User: What is the target?

Expert: It is uroporphyrinogen-III synthase from Xanthomonadaceae, an enzyme of tetrapyrrole biosynthesis.

User: Here are the sequences, with an 86-residue minibinder as the start.

Target: MTRPDQARTPWYLLSLRPANNHAALRRAVARYGGGLIALSPWRLKRLDSPETRSALASALTASTLVFTSPEAVRAAHALQTLRTSPGQVWLCVGASTARVLQQCGITRVLHPTQMNSEGLLTLLAQQPPTEVGLITAPGGRDLLQQKLLENGIRLHRADVYERQPLRLRTATLDTLQRNATRSLLALSSAEALALLLPQWPDNLRRILYQRPVIATSKRLEDLACARGFISVYRATGPLPRQLAATAAAFRPDKTAQ

Starting binder: MKSFEEKLSEEQLDELADSVPDSLFGVGDEPLNSEEQIEKLEKFLAGEGSDPDSEEYMKNPENKEQYLNNIRIILKDLKEAEEERR

Here is the predicted structure of the unmutated complex.
Amino acid sequence: MTRPDQARTPWYLLSLRPANNHAALRRAVARYGGGLIALSPWRLKRLDSPETRSALASALTASTLVFTSPEAVRAAHALQTLRTSPGQVWLCVGASTARVLQQCGITRVLHPTQMNSEGLLTLLAQQPPTEVGLITAPGGRDLLQQKLLENGIRLHRADVYERQPLRLRTATLDTLQRNATRSLLALSSAEALALLLPQWPDNLRRILYQRPVIATSKRLEDLACARGFISVYRATGPLPRQLAATAAAFRPDKTAQ
Amino acid sequence: MKSFEEKLSEEQLDELADSVPDSLFGVGDEPLNSEEQIEKLEKFLAGEGSDPDSEEYMKNPENKEQYLNNIRIILKDLKEAEEERR
Repeated sequence: MTRPDQARTPWYLLSLRPANNHAALRRAVARYGGGLIALSPWRLKRLDSPETRSALASALTASTLVFTSPEAVRAAHALQTLRTSPGQVWLCVGASTARVLQQCGITRVLHPTQMNSEGLLTLLAQQPPTEVGLITAPGGRDLLQQKLLENGIRLHRADVYERQPLRLRTATLDTLQRNATRSLLALSSAEALALLLPQWPDNLRRILYQRPVIATSKRLEDLACARGFISVYRATGPLPRQLAATAAAFRPDKTAQ
Repeated sequence: MKSFEEKLSEEQLDELADSVPDSLFGVGDEPLNSEEQIEKLEKFLAGEGSDPDSEEYMKNPENKEQYLNNIRIILKDLKEAEEERR
């Protein structure tokens, strides 16, 4: 029943994405015959209190709207159908957020070429608004809010989801221990790694330090090396297919031969 | 009749996959490889087994047919990738 050396030895990519956000990476890995073990450091919990709804309604009245993530769009849309109003300007941080807005029917959306808070601030500076509705989540650097307030812009902030920390279940750790020698780590978040490392038993940690790490950036590559991972590689970019393609090059069947 | 996959980019397929609960791609703490994922999706589409997250989403009848169609597209993509690996 065993086929030669491709699909016959299972291999797994360890994903540090939020809970219920692993499907795209799982799909990408499956194209190379692999599976995915979800090590979610958080879930993204949509907020649905009367206070949240009131803050969102207020934010959506602003002439300029800013969405900071795909989940901010999804959470907001679930609370209140997003619709354009005449004269409103719809901005977001990056292309992935813009696509989710477009899926909600908001077709004229702008995002900066530099897809981060600094790029968004540069875009806003070209035609500074008098007010901004900011649809987002708590945490992060708050650079965007800080700079908007420093420039005298009236800010209507709505936090529509939050990161809710998760501990690894015993069953998840058992699964990881059983498969550790056939696993590779996809490192897409420094904070996720910092939360998960203390939860790994010593014997598991020793094994995982010997496994390939696929980092999405130079900064994360350097971080993994500094933390003691021995075999660290960089994907061509952060997309699921880029991570999976790089991981597949180092899967156990290929490296063991 | 046009193939749905001929019109979808990889980014669109990733977004479609994210519309489906993780539980359909794996069984909690027991991960599935590509062949096992295909089998699970086939069983789900055939009405074998249940998935609470999917059942909740499908309570809205307007969602149900689109949801099942999305799963069929994902399954076809997985099968084509598996065939290309042979």

Where does it sit?

Expert: It lies across the target helix carrying R26, R27 and R31, reaching R99 on one side and T175 on the other. All structures and effects here are computed, not measured. Each candidate is compared with the reference, the best design so far.

User: What does V27->S/Q66->R/N70->D do to the binder?

Expert: V27, in a loop, and Q66 and N70, in helix 4, have no lasting target contacts. The predicted effect is positive, making this the reference. D70 forms a salt bridge with target R99, S27 grazes target R26, and R66 stays free. The charge pair may explain the gain, though no mutation is tested alone.

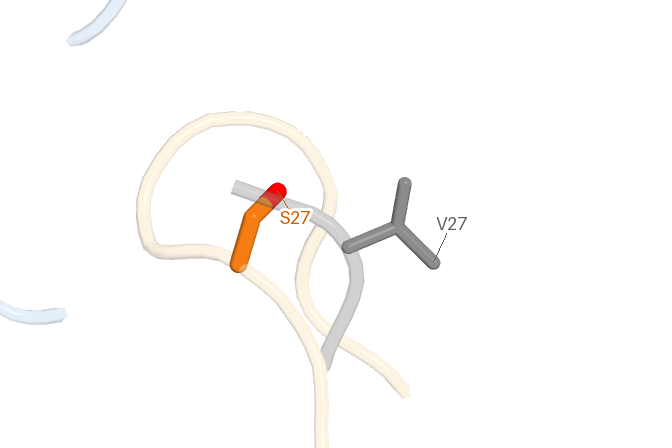
V27->S with the old binder overlaid on the new pose, old side chain gray and new orange; target residues, blue in close-ups, are too distant to appear. Only one of the repeated predictions is pictured each time, with dashes for its possible hydrogen bonds; the text counts only contacts that most of the models share.

User: And S34->W/R85->S?

Expert: S34 in helix 2 rests against target A30 and G33. R85 in helix 4 lies against target Y32 and G33 and hydrogen-bonds to the R31 backbone. The pair is predicted to destabilize the complex severely. No reliable pose emerges, so crowding by tryptophan and loss of arginine's contacts are only possible causes.

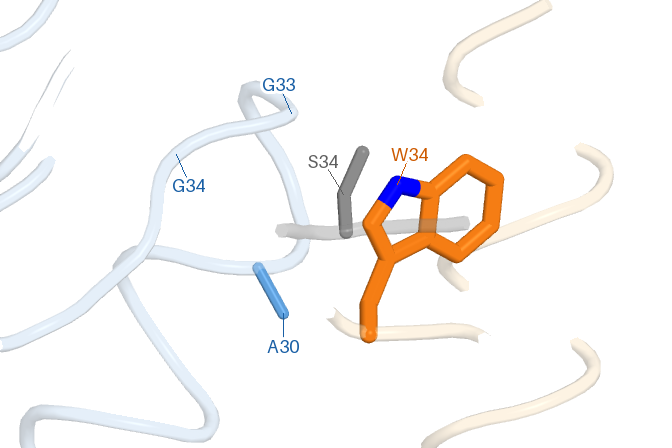
S34->W beside target A30, G33 and G34.

User: What about G28->D?

Expert: This loop glycine only brushes target I37, A38 and T175. Predicted affinity rises, and the mutation joins the reference. D28 sits against target A38 and forms a salt bridge with R26, probably supplying a charge partner that glycine cannot.

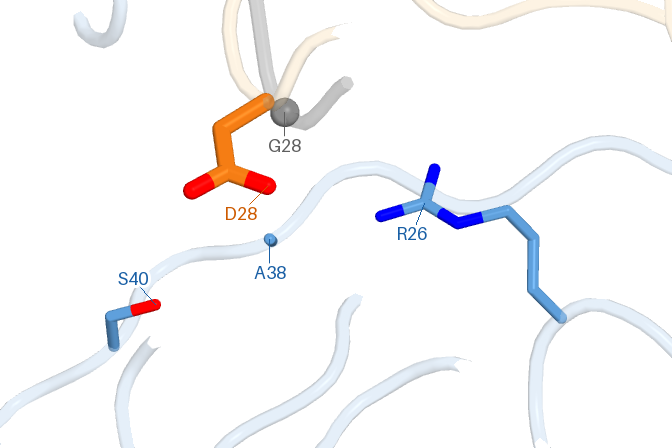
G28->D with target R26, A38 and S40.

User: How does I74->Q fare?

Expert: I74 in helix 4 leans on target R27. The mutation is predicted to diminish binding sharply. The pose is uncertain, but a polar amide may be a poor substitute for isoleucine against arginine's hydrocarbon stem, or within the binder's own fold.

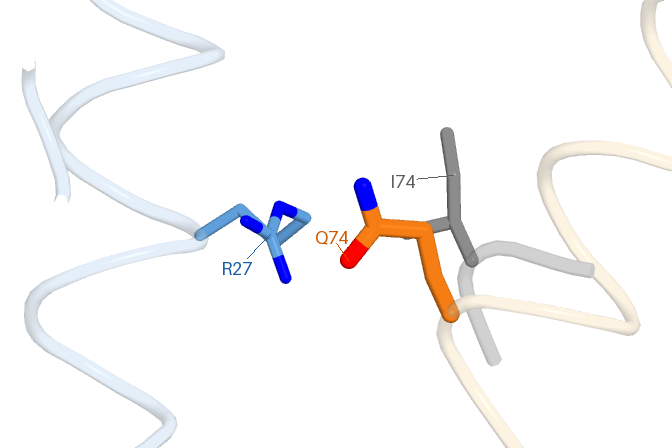
I74->Q overlaid on the earlier pose, with target R27.

User: What happens with E82->Y?

Expert: E82 in helix 4 has no consistent target partner. The predicted effect is strongly negative. Tyrosine finds no partner either, while salt bridges from binder E15 to target R99 and binder E35 to target R8 disappear. Any effect seems indirect.

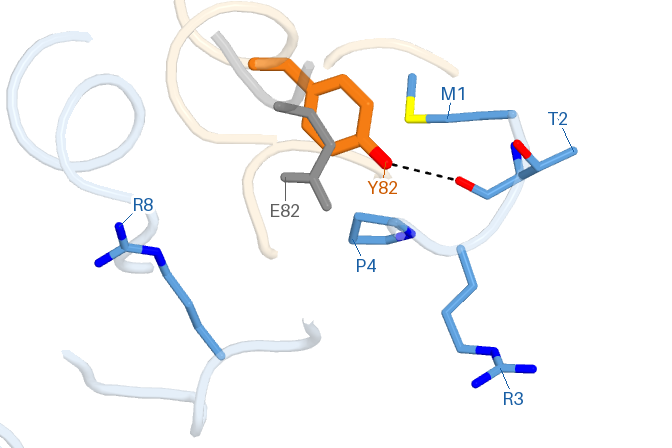
E82->Y with target M1, T2, R3, P4 and R8.

User: And E35->M/R85->E?

Expert: E35 in helix 2 pairs with target R8, while R85 caps backbone groups of target A30 and R31 and touches Y32 and G33. Predicted affinity falls. M35 loses contact, and E85 forms salt bridges with target R8 and R251. These perhaps fail to repay the lost contacts, but the two mutations cannot be separated.

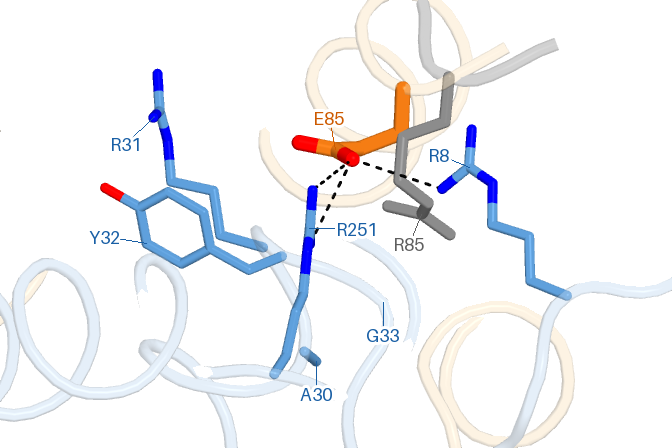
R85->E with target R8, A30, R31, Y32, G33 and R251.

User: What does D22->L/R85->Q do?

Expert: Loop residue D22 hydrogen-bonds to the backbone of target N21, H22 and A23, and R85 to that of A30 and R31. A large destabilization of the complex is predicted. There is no trustworthy pose to inspect. Leucine's side chain cannot accept hydrogen bonds and glutamine lacks arginine's reach and charge, so either could contribute.

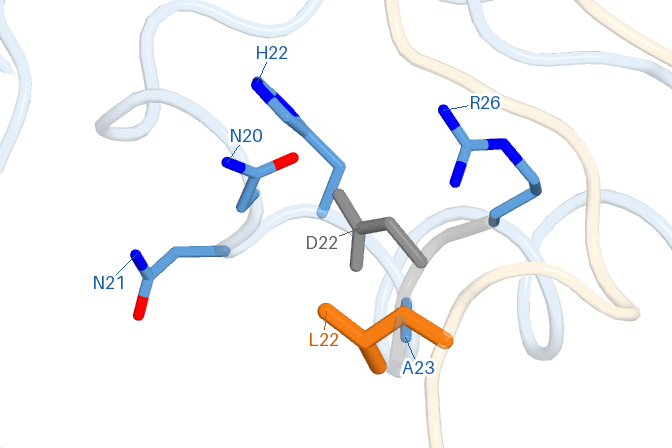
D22->L with target N20, N21, H22, A23 and R26.

User: How about E15->F?

Expert: E15 in helix 1 forms a salt bridge with target R99. The mutation is predicted to diminish binding. F15 lies against target R99, V100 and Q103, while binder E35 loses target R8. The ring's packing apparently does not make up for the missing polar interactions.

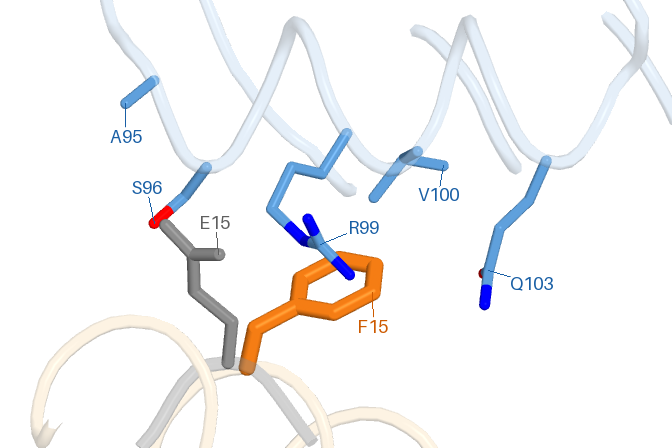
E15->F with target A95, S96, R99, V100 and Q103.

User: And E82->T?

Expert: The reference's E82 still makes no persistent target contact. The predicted effect is negative. T82 makes none either, and binder E15 again loses target R99. Both substitutions here remove an acid, which may matter near a basic surface, though direct contacts do not explain it.

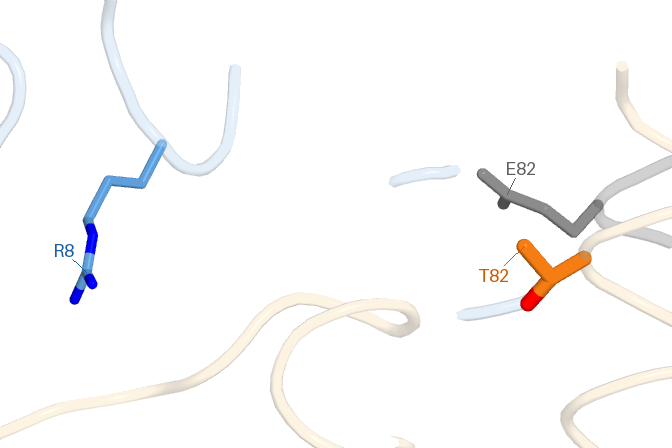
E82->T with target R8.

User: What about D18->E/D22->N?

Expert: D18 in helix 1 touches target A24 and hydrogen-bonds to its backbone, while D22 engages the backbone of target N21 to A23. Predicted affinity drops. E18 reaches target R17 for a salt bridge and touches S96. N22 keeps the bonds to H22 and A23 but loses N21, and binder D28 loses target R26. A neutral amide may suit this helix start less well than an acid.

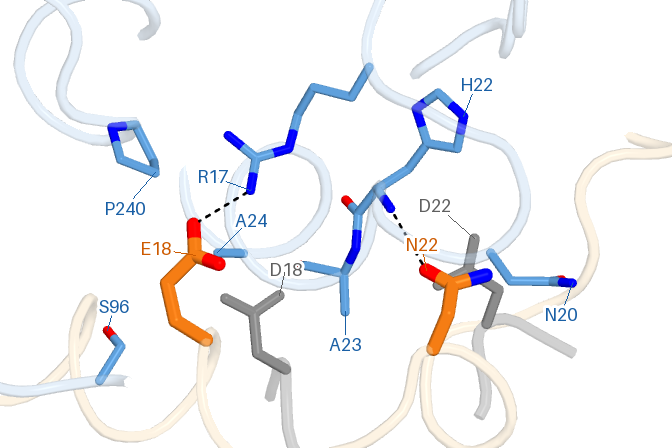
D18->E/D22->N with target R17, N20, H22, A23, A24, S96 and P240.

User: And D18->E/V20->L?

Expert: D18 contacts target A24, and loop residue V20 only skims target A23. This pair is predicted to boost binding greatly and becomes the reference. E18 again bridges to target R17 and touches A24 and S96, while L20 remains marginal. Binder E15 trades target R99 for A95, and binder L16 now meets R99. Glutamate's longer reach plausibly helps, though leucine's share is unknown. Since E18 appears in both candidates, the previous loss may stem from D22->N.

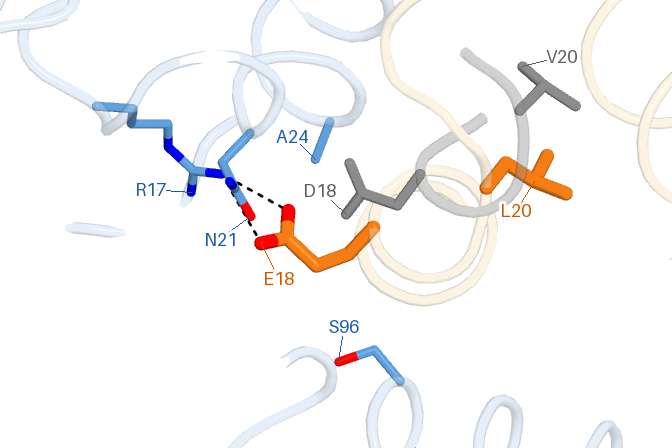
D18->E/V20->L with target R17, N21, A24 and S96.

User: What does E15->R/L20->F/G26->Q do?

Expert: E15 now hydrogen-bonds to target S96 and lies against A95 and M115. In the loop, L20 grazes target A23, and G26 grazes target R26. Predicted affinity falls steeply. R15 loses its contacts, F20 remains peripheral, and Q26 hydrogen-bonds to target R26. Losing the acid at 15 is a plausible cause, though not an isolated one.

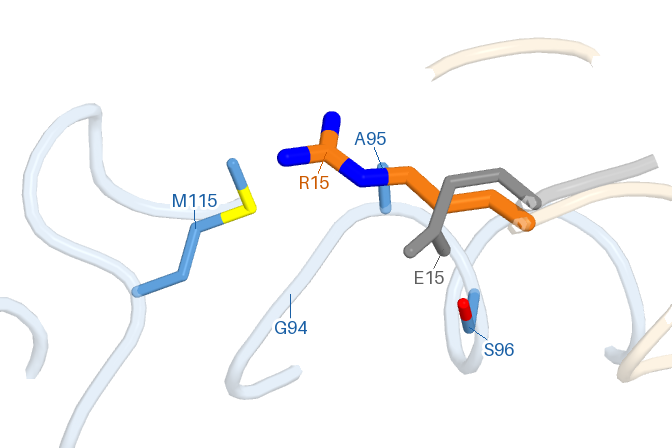
E15->R with target G94, A95, S96 and M115.

User: How does E18->K/G26->W fare?

Expert: E18 pairs with target R17, and G26 lies at the edge of target R26. The predicted effect is heavily negative. K18 still touches target A24 and S96 but loses the salt bridge. W26 settles against target A38, and binder D28 loses target R26. Charge repulsion and a disturbed loop could both contribute.

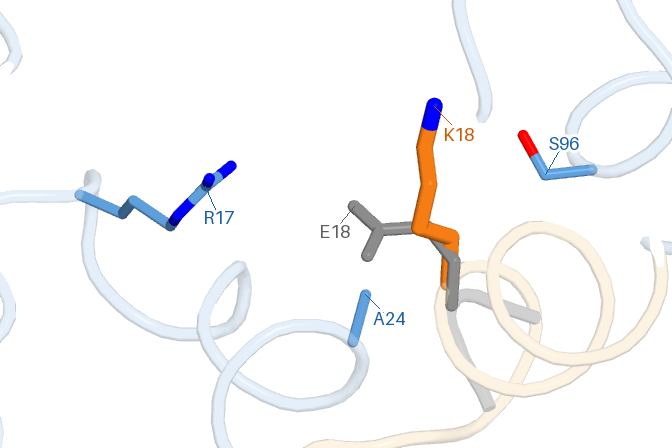
E18->K with target R17, A24 and S96.

User: And G26->D/D77->Y?

Expert: G26 has only slight contact with target R26, whereas D77 in helix 4 forms salt bridges with target R27 and R31. The pair is predicted to destabilize the complex markedly. No dependable pose results. Tyrosine cannot replace those charge pairs, and the loop may also need glycine's flexibility.

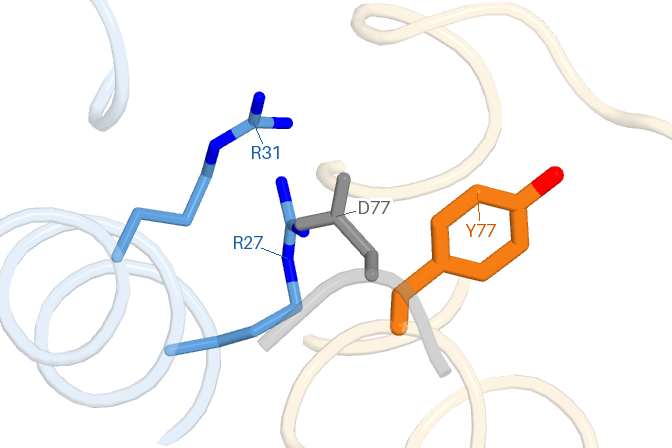
D77->Y with target R27 and R31.

User: Which design is best overall, and what does this target want?

Expert: The best carries D18->E/V20->L/V27->S/G28->D/Q66->R/N70->D. Its interface is modelled with confidence, and its predicted binding is far better than the start's.

Final binder: MKSFEEKLSEEQLDELAESLPDSLFGSDDEPLNSEEQIEKLEKFLAGEGSDPDSEEYMKNPENKERYLNDIRIILKDLKEAEEERR

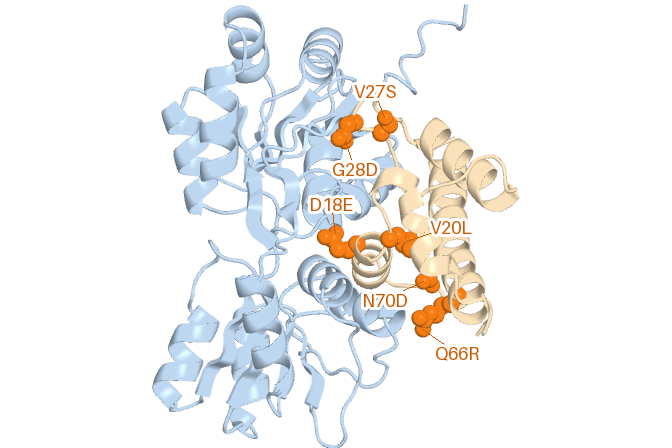
The final complex, target pale blue and binder pale orange, with side chains that differ from the start as orange spheres.

The predictions favor acids placed to meet the target's arginines. Binder E10, D14 and D77 surround target R27, with E10 and D77 also meeting R31. Binder E18 reaches target R17, D28 meets R26, D70 meets R99, and E35 meets R8. Of the added acids, only D28 is tested alone.

They also favor keeping acidic hydrogen-bond acceptors at binder 15 and 22, a hydrophobic side chain at 74 against target R27, and glutamate at 82 despite its lack of contacts. A small residue at binder 34, glycine at 26 and arginine at 85 look prudent, although these are only changed alongside other positions. The changes to avoid are neutralizing or reversing the interface acids, making 74 polar, and trading charge pairs for aromatic bulk.